# A nanobody against DsrE, side chain by side chain

Our target was the sulfur reduction protein DsrE from Burkholderiales.

Target sequence: MKKTVIIQLWQASTQAPQLAATPFFFAAAAAAMDMDVEIHALGASVELFIQDNPARHQTIPPMNRRLSDFIDDAIRAGAKIHACSTAMRDRQLVKEDMIAEFGEIIGMVTMLDRATGDGVTVMTF

Starting nanobody, numbered sequentially along the chain: EVQLVESGGGLVQPGGSLRLSCAASGFTIGGPFRIGWVRRAPGKGEELVARIQPKFGITYYADSVKGRFTISADISKNTAYLQMNSLRVEDTAVYYCARIIYDYDTGTDTVIWGQGTLVTVSS

Predicted starting complex, target first:
Amino acid sequence: MKKTVIIQLWQASTQAPQLAATPFFFAAAAAAMDMDVEIHALGASVELFIQDNPARHQTIPPMNRRLSDFIDDAIRAGAKIHACSTAMRDRQLVKEDMIAEFGEIIGMVTMLDRATGDGVTVMTF
Amino acid sequence: EVQLVESGGGLVQPGGSLRLSCAASGFTIGGPFRIGWVRRAPGKGEELVARIQPKFGITYYADSVKGRFTISADISKNTAYLQMNSLRVEDTAVYYCARIIYDYDTGTDTVIWGQGTLVTVSS
Repeated sequence: MKKTVIIQLWQASTQAPQLAATPFFFAAAAAAMDMDVEIHALGASVELFIQDNPARHQTIPPMNRRLSDFIDDAIRAGAKIHACSTAMRDRQLVKEDMIAEFGEIIGMVTMLDRATGDGVTVMTF
Repeated sequence: EVQLVESGGGLVQPGGSLRLSCAASGFTIGGPFRIGWVRRAPGKGEELVARIQPKFGITYYADSVKGRFTISADISKNTAYLQMNSLRVEDTAVYYCARIIYDYDTGTDTVIWGQGTLVTVSS
């Protein structure tokens, strides 16, 4: 039976890229362990997924990898990326502004319903 | 009071350049707003020429102007710009600056318009 991990991004943002890489490491690792992985972006964390945002490409010491490389690794491993509708609305962002791999824009009620489901583990960053 | 004031229009020969300015007051363009340029030519409807979301630098250009026009914003001056290069007679129109807010509940835009500035491209 597959476990589900929801990785909530709250403080992970383009403003602190060294802090933002860790949740994607966890997402990639969980997917490699054959878990169902969802990444839920809240607040400013939605900005990590803006297609043309150069801040996505900041390098992360000491490995000198780009933040976008960590995001891409998690996606390639099977993680699904969803964003809070309020965060998108507050920023006047639409799905077309986001990376091609971007998933759904979902409301808080849906996020809570998924987060409280049986077999779900939530980690918040 | 929210206002948008355009300037920079005028008469120019084909192949020439103009820079339009849109000075905003009553709000900051660095907020969650989109600023657009819409043109209306005689006998034609409105065309969204370019749009910018200044906070994130997200831009859109109509196919008719791609590679010739550049939209930009200077948040510190609260002003958006449209640099128009390689102008053609077909670019002749009144150009309106617009503040655009998408309403997610209705699926429609709320728009505040400037008064417009005339651009004439002719020999």

Every structure and every effect on binding described here came from computation, and none was measured.

## The contacts around target Q92 and D97

The first design carried two edits to the binder, R to Y at position 34 and Y to H at position 102, and it scored far below the start. In CDR1, binder R34 had formed a salt bridge with target D97 and a hydrogen bond to the backbone of target Q92. In CDR3, binder Y102 had bonded to Q92 through its own backbone and rested against target V94. The edited nanobody could not be placed reliably, so we had no new contacts to inspect. The start remained the parent sequence, meaning the best so far, on which the next design was built.

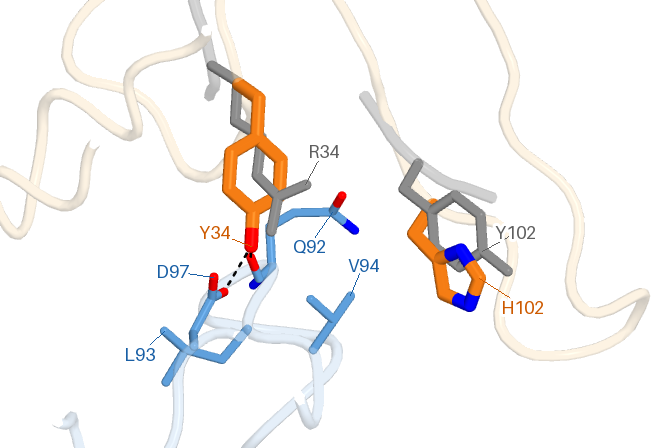
R to Y at position 34 and Y to H at position 102, with old side chains in gray, new ones in orange, and target Q92, L93, V94 and D97 in blue. Only one of the repeated predictions is pictured each time, with dashes for its possible hydrogen bonds; the text counts only contacts that most of the models share.

Next came Y to T at position 102 alone, and computed binding went down sharply. Again there was no trustworthy model of the complex. Notice that threonine has the same backbone as tyrosine, so in principle it could have kept the bond to target Q92. The large ring probably mattered for covering target V94 and holding that backbone in place.

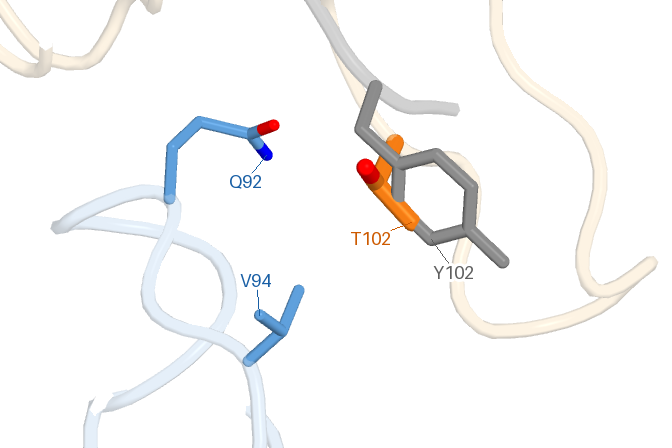
Y to T at position 102, beside target Q92 and V94.

Pairing P to V at position 32 with R to Y at position 34 was predicted to destabilize the complex. Binder P32 had nestled against target R91 and Q92, whereas valine only grazed Q92. Binder Y34 touched target V94 and hydrogen bonded to D97, but a neutral ring could not replace the salt bridge. The whole nanobody shifted: its F33 met target Q92 and V94, its Q53 bonded to the Q92 backbone, and its Y102 lost the bond to Q92. The new contacts apparently did not make up for the old ones.

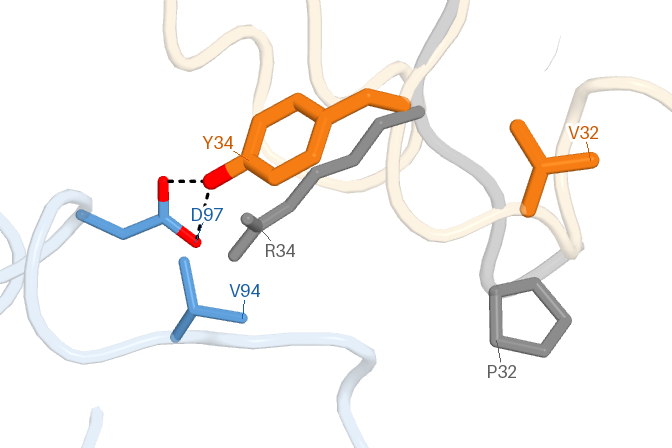
P to V at position 32 and R to Y at position 34, with the old binder laid onto the new pose near target V94 and D97.

## Binder positions 56 and 104, facing target E47 and R89

With F to R at position 56 and Y to L at position 104, the nanobody was predicted to bind far worse. Binder F56, in CDR2, had lain across target E47, I50, R91 and L93. Binder Y104, in CDR3, had leaned on target R89 and hydrogen bonded to the backbone of L93. With both rings gone, no dependable arrangement emerged, and this design alone could not tell us which loss mattered.

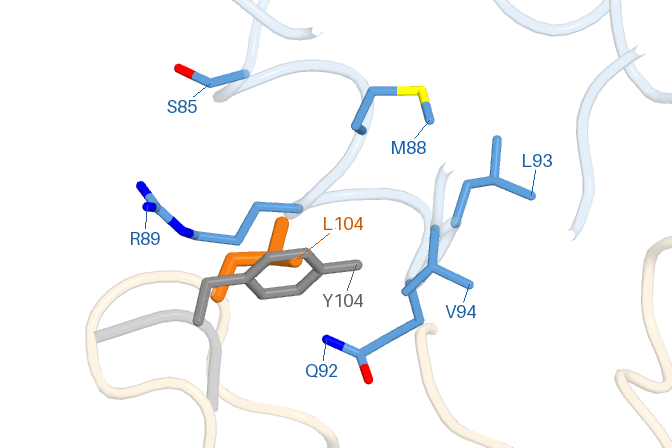
Y to L at position 104, with the variant laid onto the earlier pose among target S85, M88, R89, Q92, L93 and V94.

Taken alone, Y to L at position 104 left computed binding about unchanged, and the parent sequence stayed. Leucine gave up the contacts with target R89 and L93 and settled against target I105 instead. So tyrosine was replaceable here, which pointed to the arginine at position 56 as the likelier trouble in the previous design.

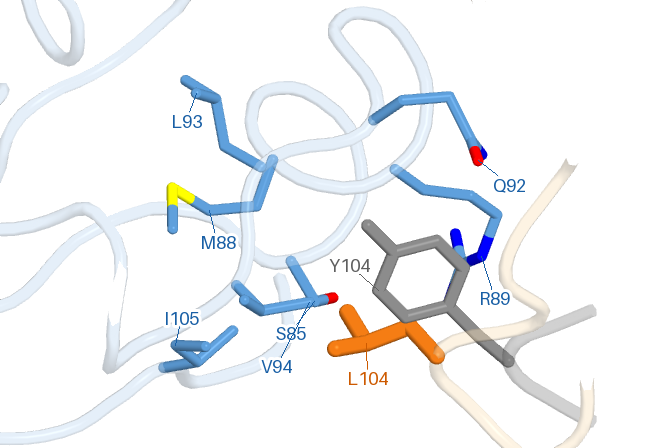
Y to L at position 104, with target S85, M88, R89, Q92, L93, V94 and I105.

Then came F to Y at position 56, which was predicted to stabilize the complex. The ring kept its place against target E47, I50, R91 and L93, and the added hydroxyl formed a hydrogen bond to E47. Think of this patch as a greasy surface with charged groups alongside: tyrosine seemed to satisfy both. This design became the parent sequence.

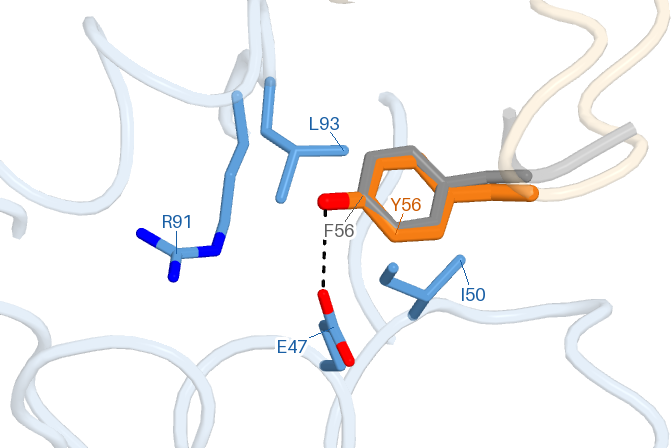
F to Y at position 56, with target E47, I50, R91 and L93.

On that background, Y to R at position 104 scored below the parent sequence. In the parent's model, binder Y104 had rested on target R89 and I105. Arginine instead brought a positive charge close to the positive R89. Repulsion was a plausible reason why a position that had accepted leucine took poorly to arginine.

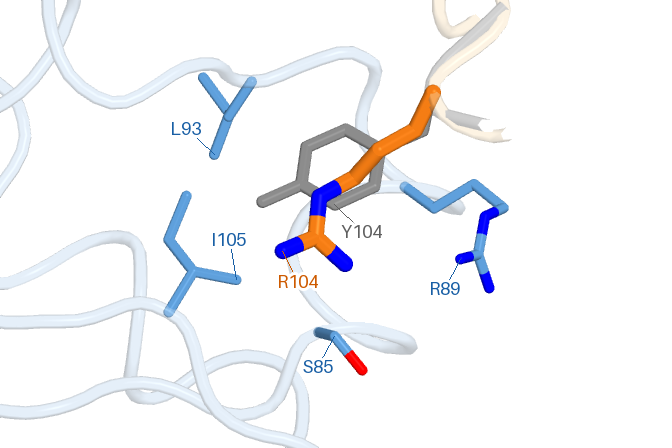
Y to R at position 104, near target S85, R89, L93 and I105.

What about Y to K at position 56? Computed binding went down steeply. You might have expected lysine to pair with target E47, but the prediction gave no credible placement. A thin, charged chain was presumably a poor substitute for a ring that had both bonded to E47 and covered target I50, R91 and L93.

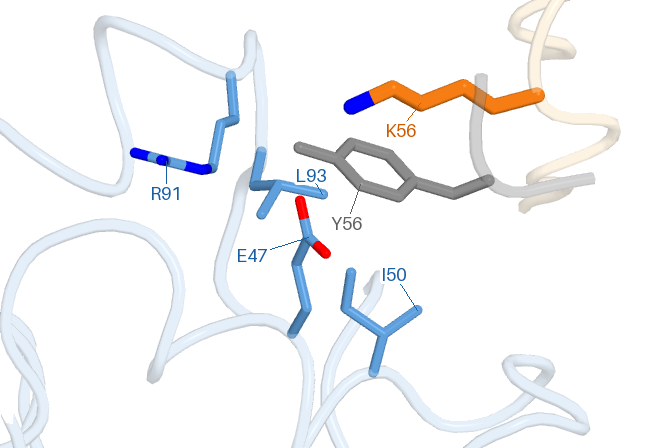
Y to K at position 56, beside target E47, I50, R91 and L93.

The edit Y to L at position 56 also scored far below the parent sequence. Leucine reached only target L93, leaving the rest of the patch and the bond to E47 behind. Elsewhere, binder P32 parted from target Q92 and binder D105 lost its salt bridge to target R89, although binder R34 and Y104 gained contact with target Q92 and M88, respectively. Being hydrophobic was evidently not enough, and the breadth of an aromatic ring seemed to matter.

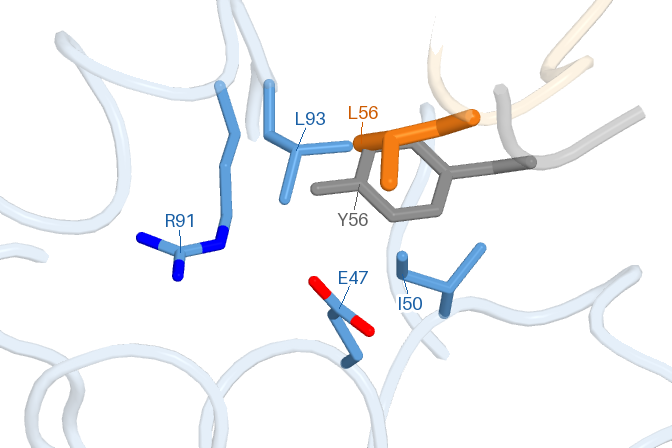
Y to L at position 56, shown against target E47, I50, R91 and L93.

## Along the target from M88 to D97

Over in CDR1, F to Q at position 33 was predicted to bind better. Binder F33 had made no lasting contact with the target, and glutamine merely brushed target Q92, so the contacts did not really explain the gain. The parent sequence now carried both Q33 and Y56.

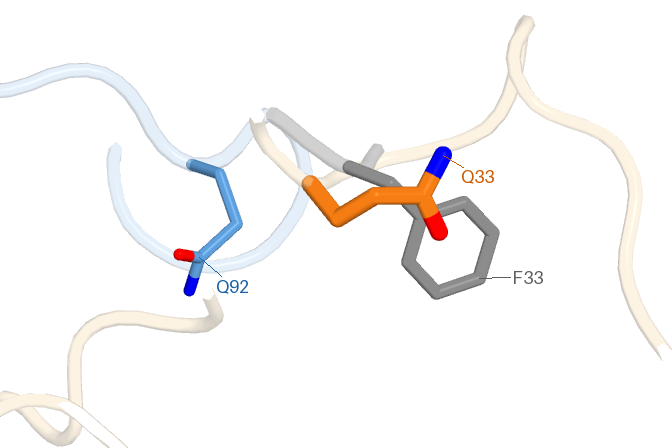
F to Q at position 33, with target Q92.

The next design combined I to V at position 58 with Y to K at position 104, and was expected to hurt binding badly. Binder I58 had spanned target I50 and D97, while the shorter valine kept only D97. In this parent's model, binder Y104 had bonded to the backbones of target M88 and L93 and lain against R89, Q92 and V94. Lysine found no stable partner. Binder R34 also lost its hold on target Q92 and D97, and binder Y102 came away from target V94. A positive charge near R89 may again have been unwelcome, but the two edits were not separated.

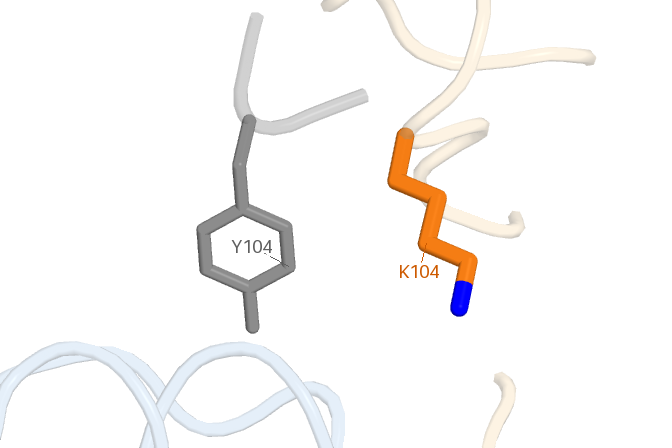
Y to K at position 104, with the old binder laid onto the new pose and no target residue close enough to be drawn.

The single edit R to G at position 34 was predicted to destabilize the complex severely, and it left the nanobody's position uncertain. Glycine had no side chain with which to reach target D97 or the Q92 backbone. Because nothing else changed, this was direct support for the importance of binder R34, although glycine's flexibility may have added to the cost.

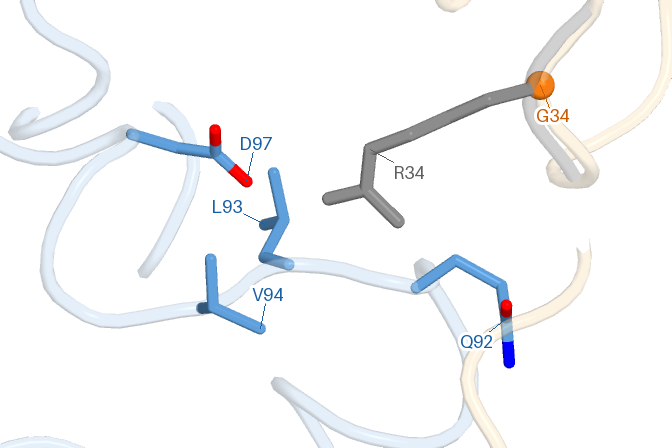
R to G at position 34, with target Q92, L93, V94 and D97.

With Y to D at position 56 and Y to F at position 104, computed binding fell a long way, and no convincing complex was found. Aspartate removed the ring from position 56 and would have set a negative charge near target E47. Phenylalanine removed only a hydroxyl from position 104. The earlier edits at position 56 made aspartate the stronger suspect.

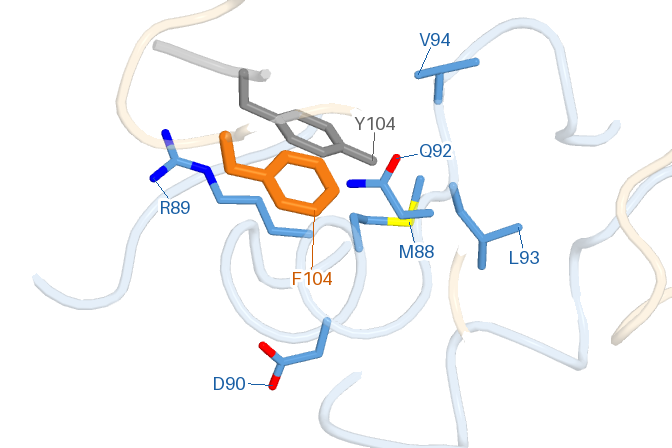
Y to F at position 104, with the variant laid onto the earlier pose beside target M88, R89, D90, Q92, L93 and V94.

## CDR3 against target R89, Q92 and V94

A design with I to N at position 101 and Y to F at position 102 scored below the parent sequence. Binder N101 made fuller contact with target Q92 than isoleucine had, and binder F102 kept both the backbone bond to Q92 and the contact with target V94. Nothing in those contacts accounted for the drop.

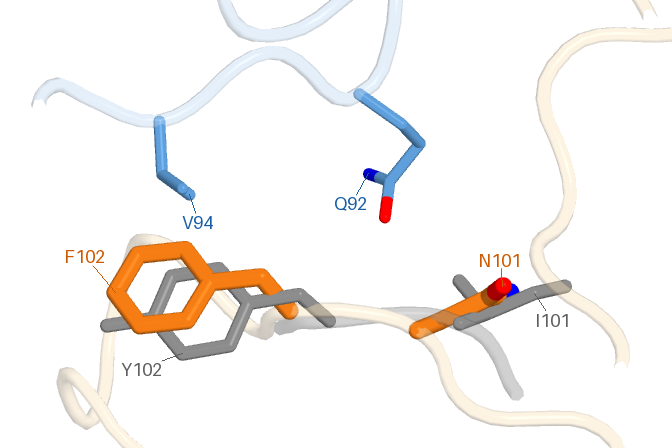
I to N at position 101 and Y to F at position 102, with target Q92 and V94.

When Y to F at position 102 came with D to G at position 105, the nanobody was again predicted to bind worse. Binder F102 still made the same contacts as tyrosine, but G105 could not keep the salt bridge to target R89. That loss was a reasonable explanation. Still, F102 appeared in both of these designs and never alone, so it may have had a cost of its own.

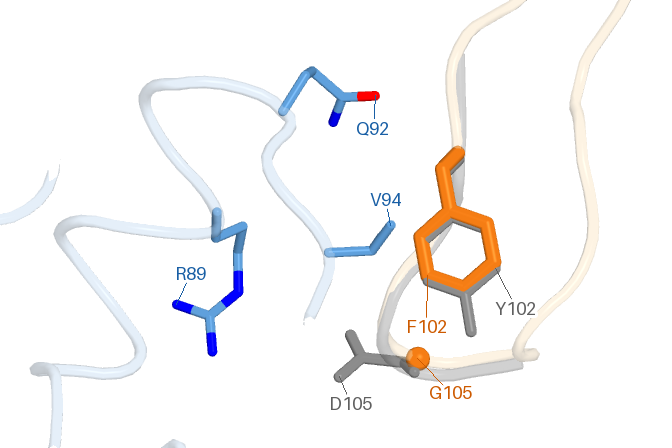
Y to F at position 102 and D to G at position 105, near target R89, Q92 and V94.

## Binder position 53 and the target backbone

In CDR2, Q to T at position 53 was expected to hurt binding greatly. Binder Q53 had hydrogen bonded to the backbone of target R91, and threonine made no consistent contact. Threonine is polar too, but it was probably too short to cross the gap.

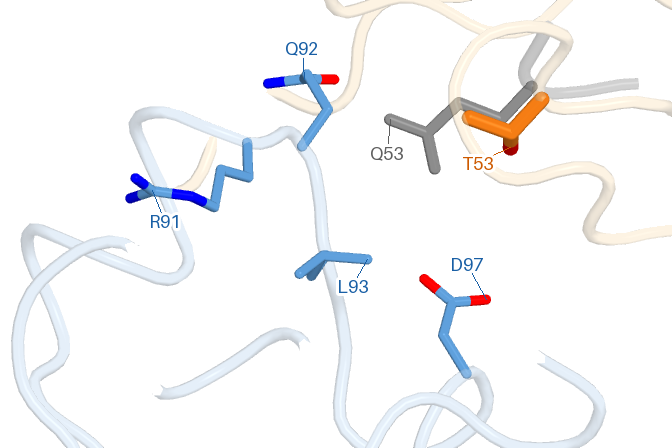
Q to T at position 53, with target R91, Q92, L93 and D97.

With Q to H at position 53 and Y to F at position 104, computed binding went up. Binder H53 kept the bond to the backbone of target R91 and also bonded to that of Q92. Binder F104 stayed against target R89 but gave up tyrosine's bonds to the M88 and L93 backbones and its contacts with Q92 and V94. The contacts suggested that histidine contributed, but neither edit was tried alone, so the gain belonged to the pair. Both were kept.

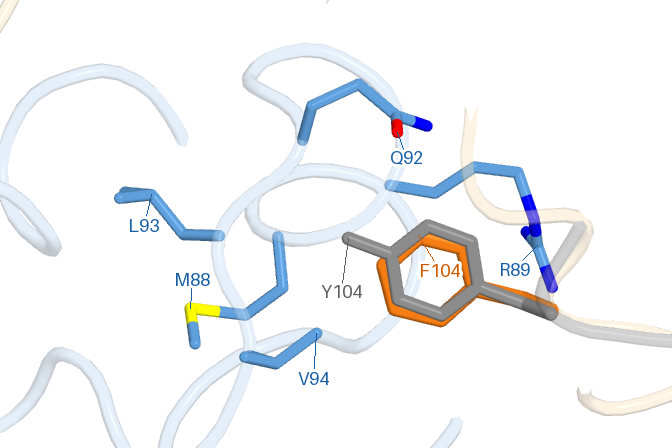
Y to F at position 104, among target M88, R89, Q92, L93 and V94.

## The interface as a whole

That design was the best of the series. It differed from the start by Q33, H53, Y56 and F104, its interface was modelled with confidence, and it was predicted to bind far better than the starting nanobody.

Final sequence: EVQLVESGGGLVQPGGSLRLSCAASGFTIGGPQRIGWVRRAPGKGEELVARIHPKYGITYYADSVKGRFTISADISKNTAYLQMNSLRVEDTAVYYCARIIYDFDTGTDTVIWGQGTLVTVSS

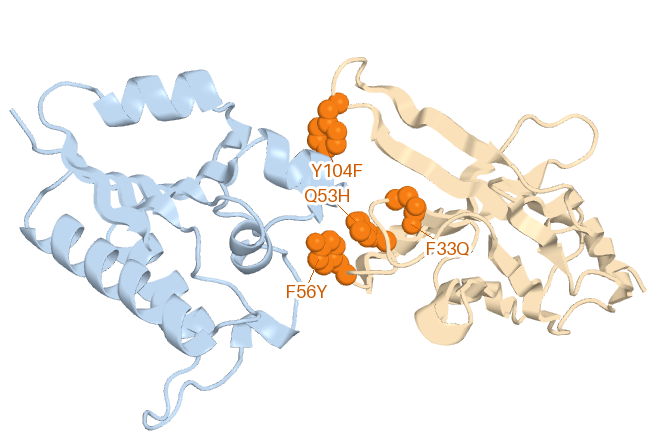
The whole final complex, with the target in pale blue, the binder in pale orange, and the side chains that differ from the start as orange spheres.

So what did this target want? The predictions favored a binder that engaged the backbone of target R91 and Q92 with side chains long enough to reach it. At binder position 34 that meant arginine, which also paired with target D97. At position 53 it meant glutamine or, in the best design, histidine. Position 56 called for an aromatic ring over target I50, R91 and L93, preferably tyrosine for its bond to E47.

Around these, the best design kept binder P32 against target R91 and Q92, binder I58 against target I50 and D97, binder Y102 on target Q92 and V94, and binder D105 paired with target R89. Position 104 accepted large uncharged side chains, whether tyrosine, leucine or phenylalanine, and position 33 favored glutamine over phenylalanine for reasons that stayed unclear.

The predictions argued against charged or aliphatic side chains at position 56, small ones at positions 34, 53 and 102, and a positive charge at position 104, next to target R89.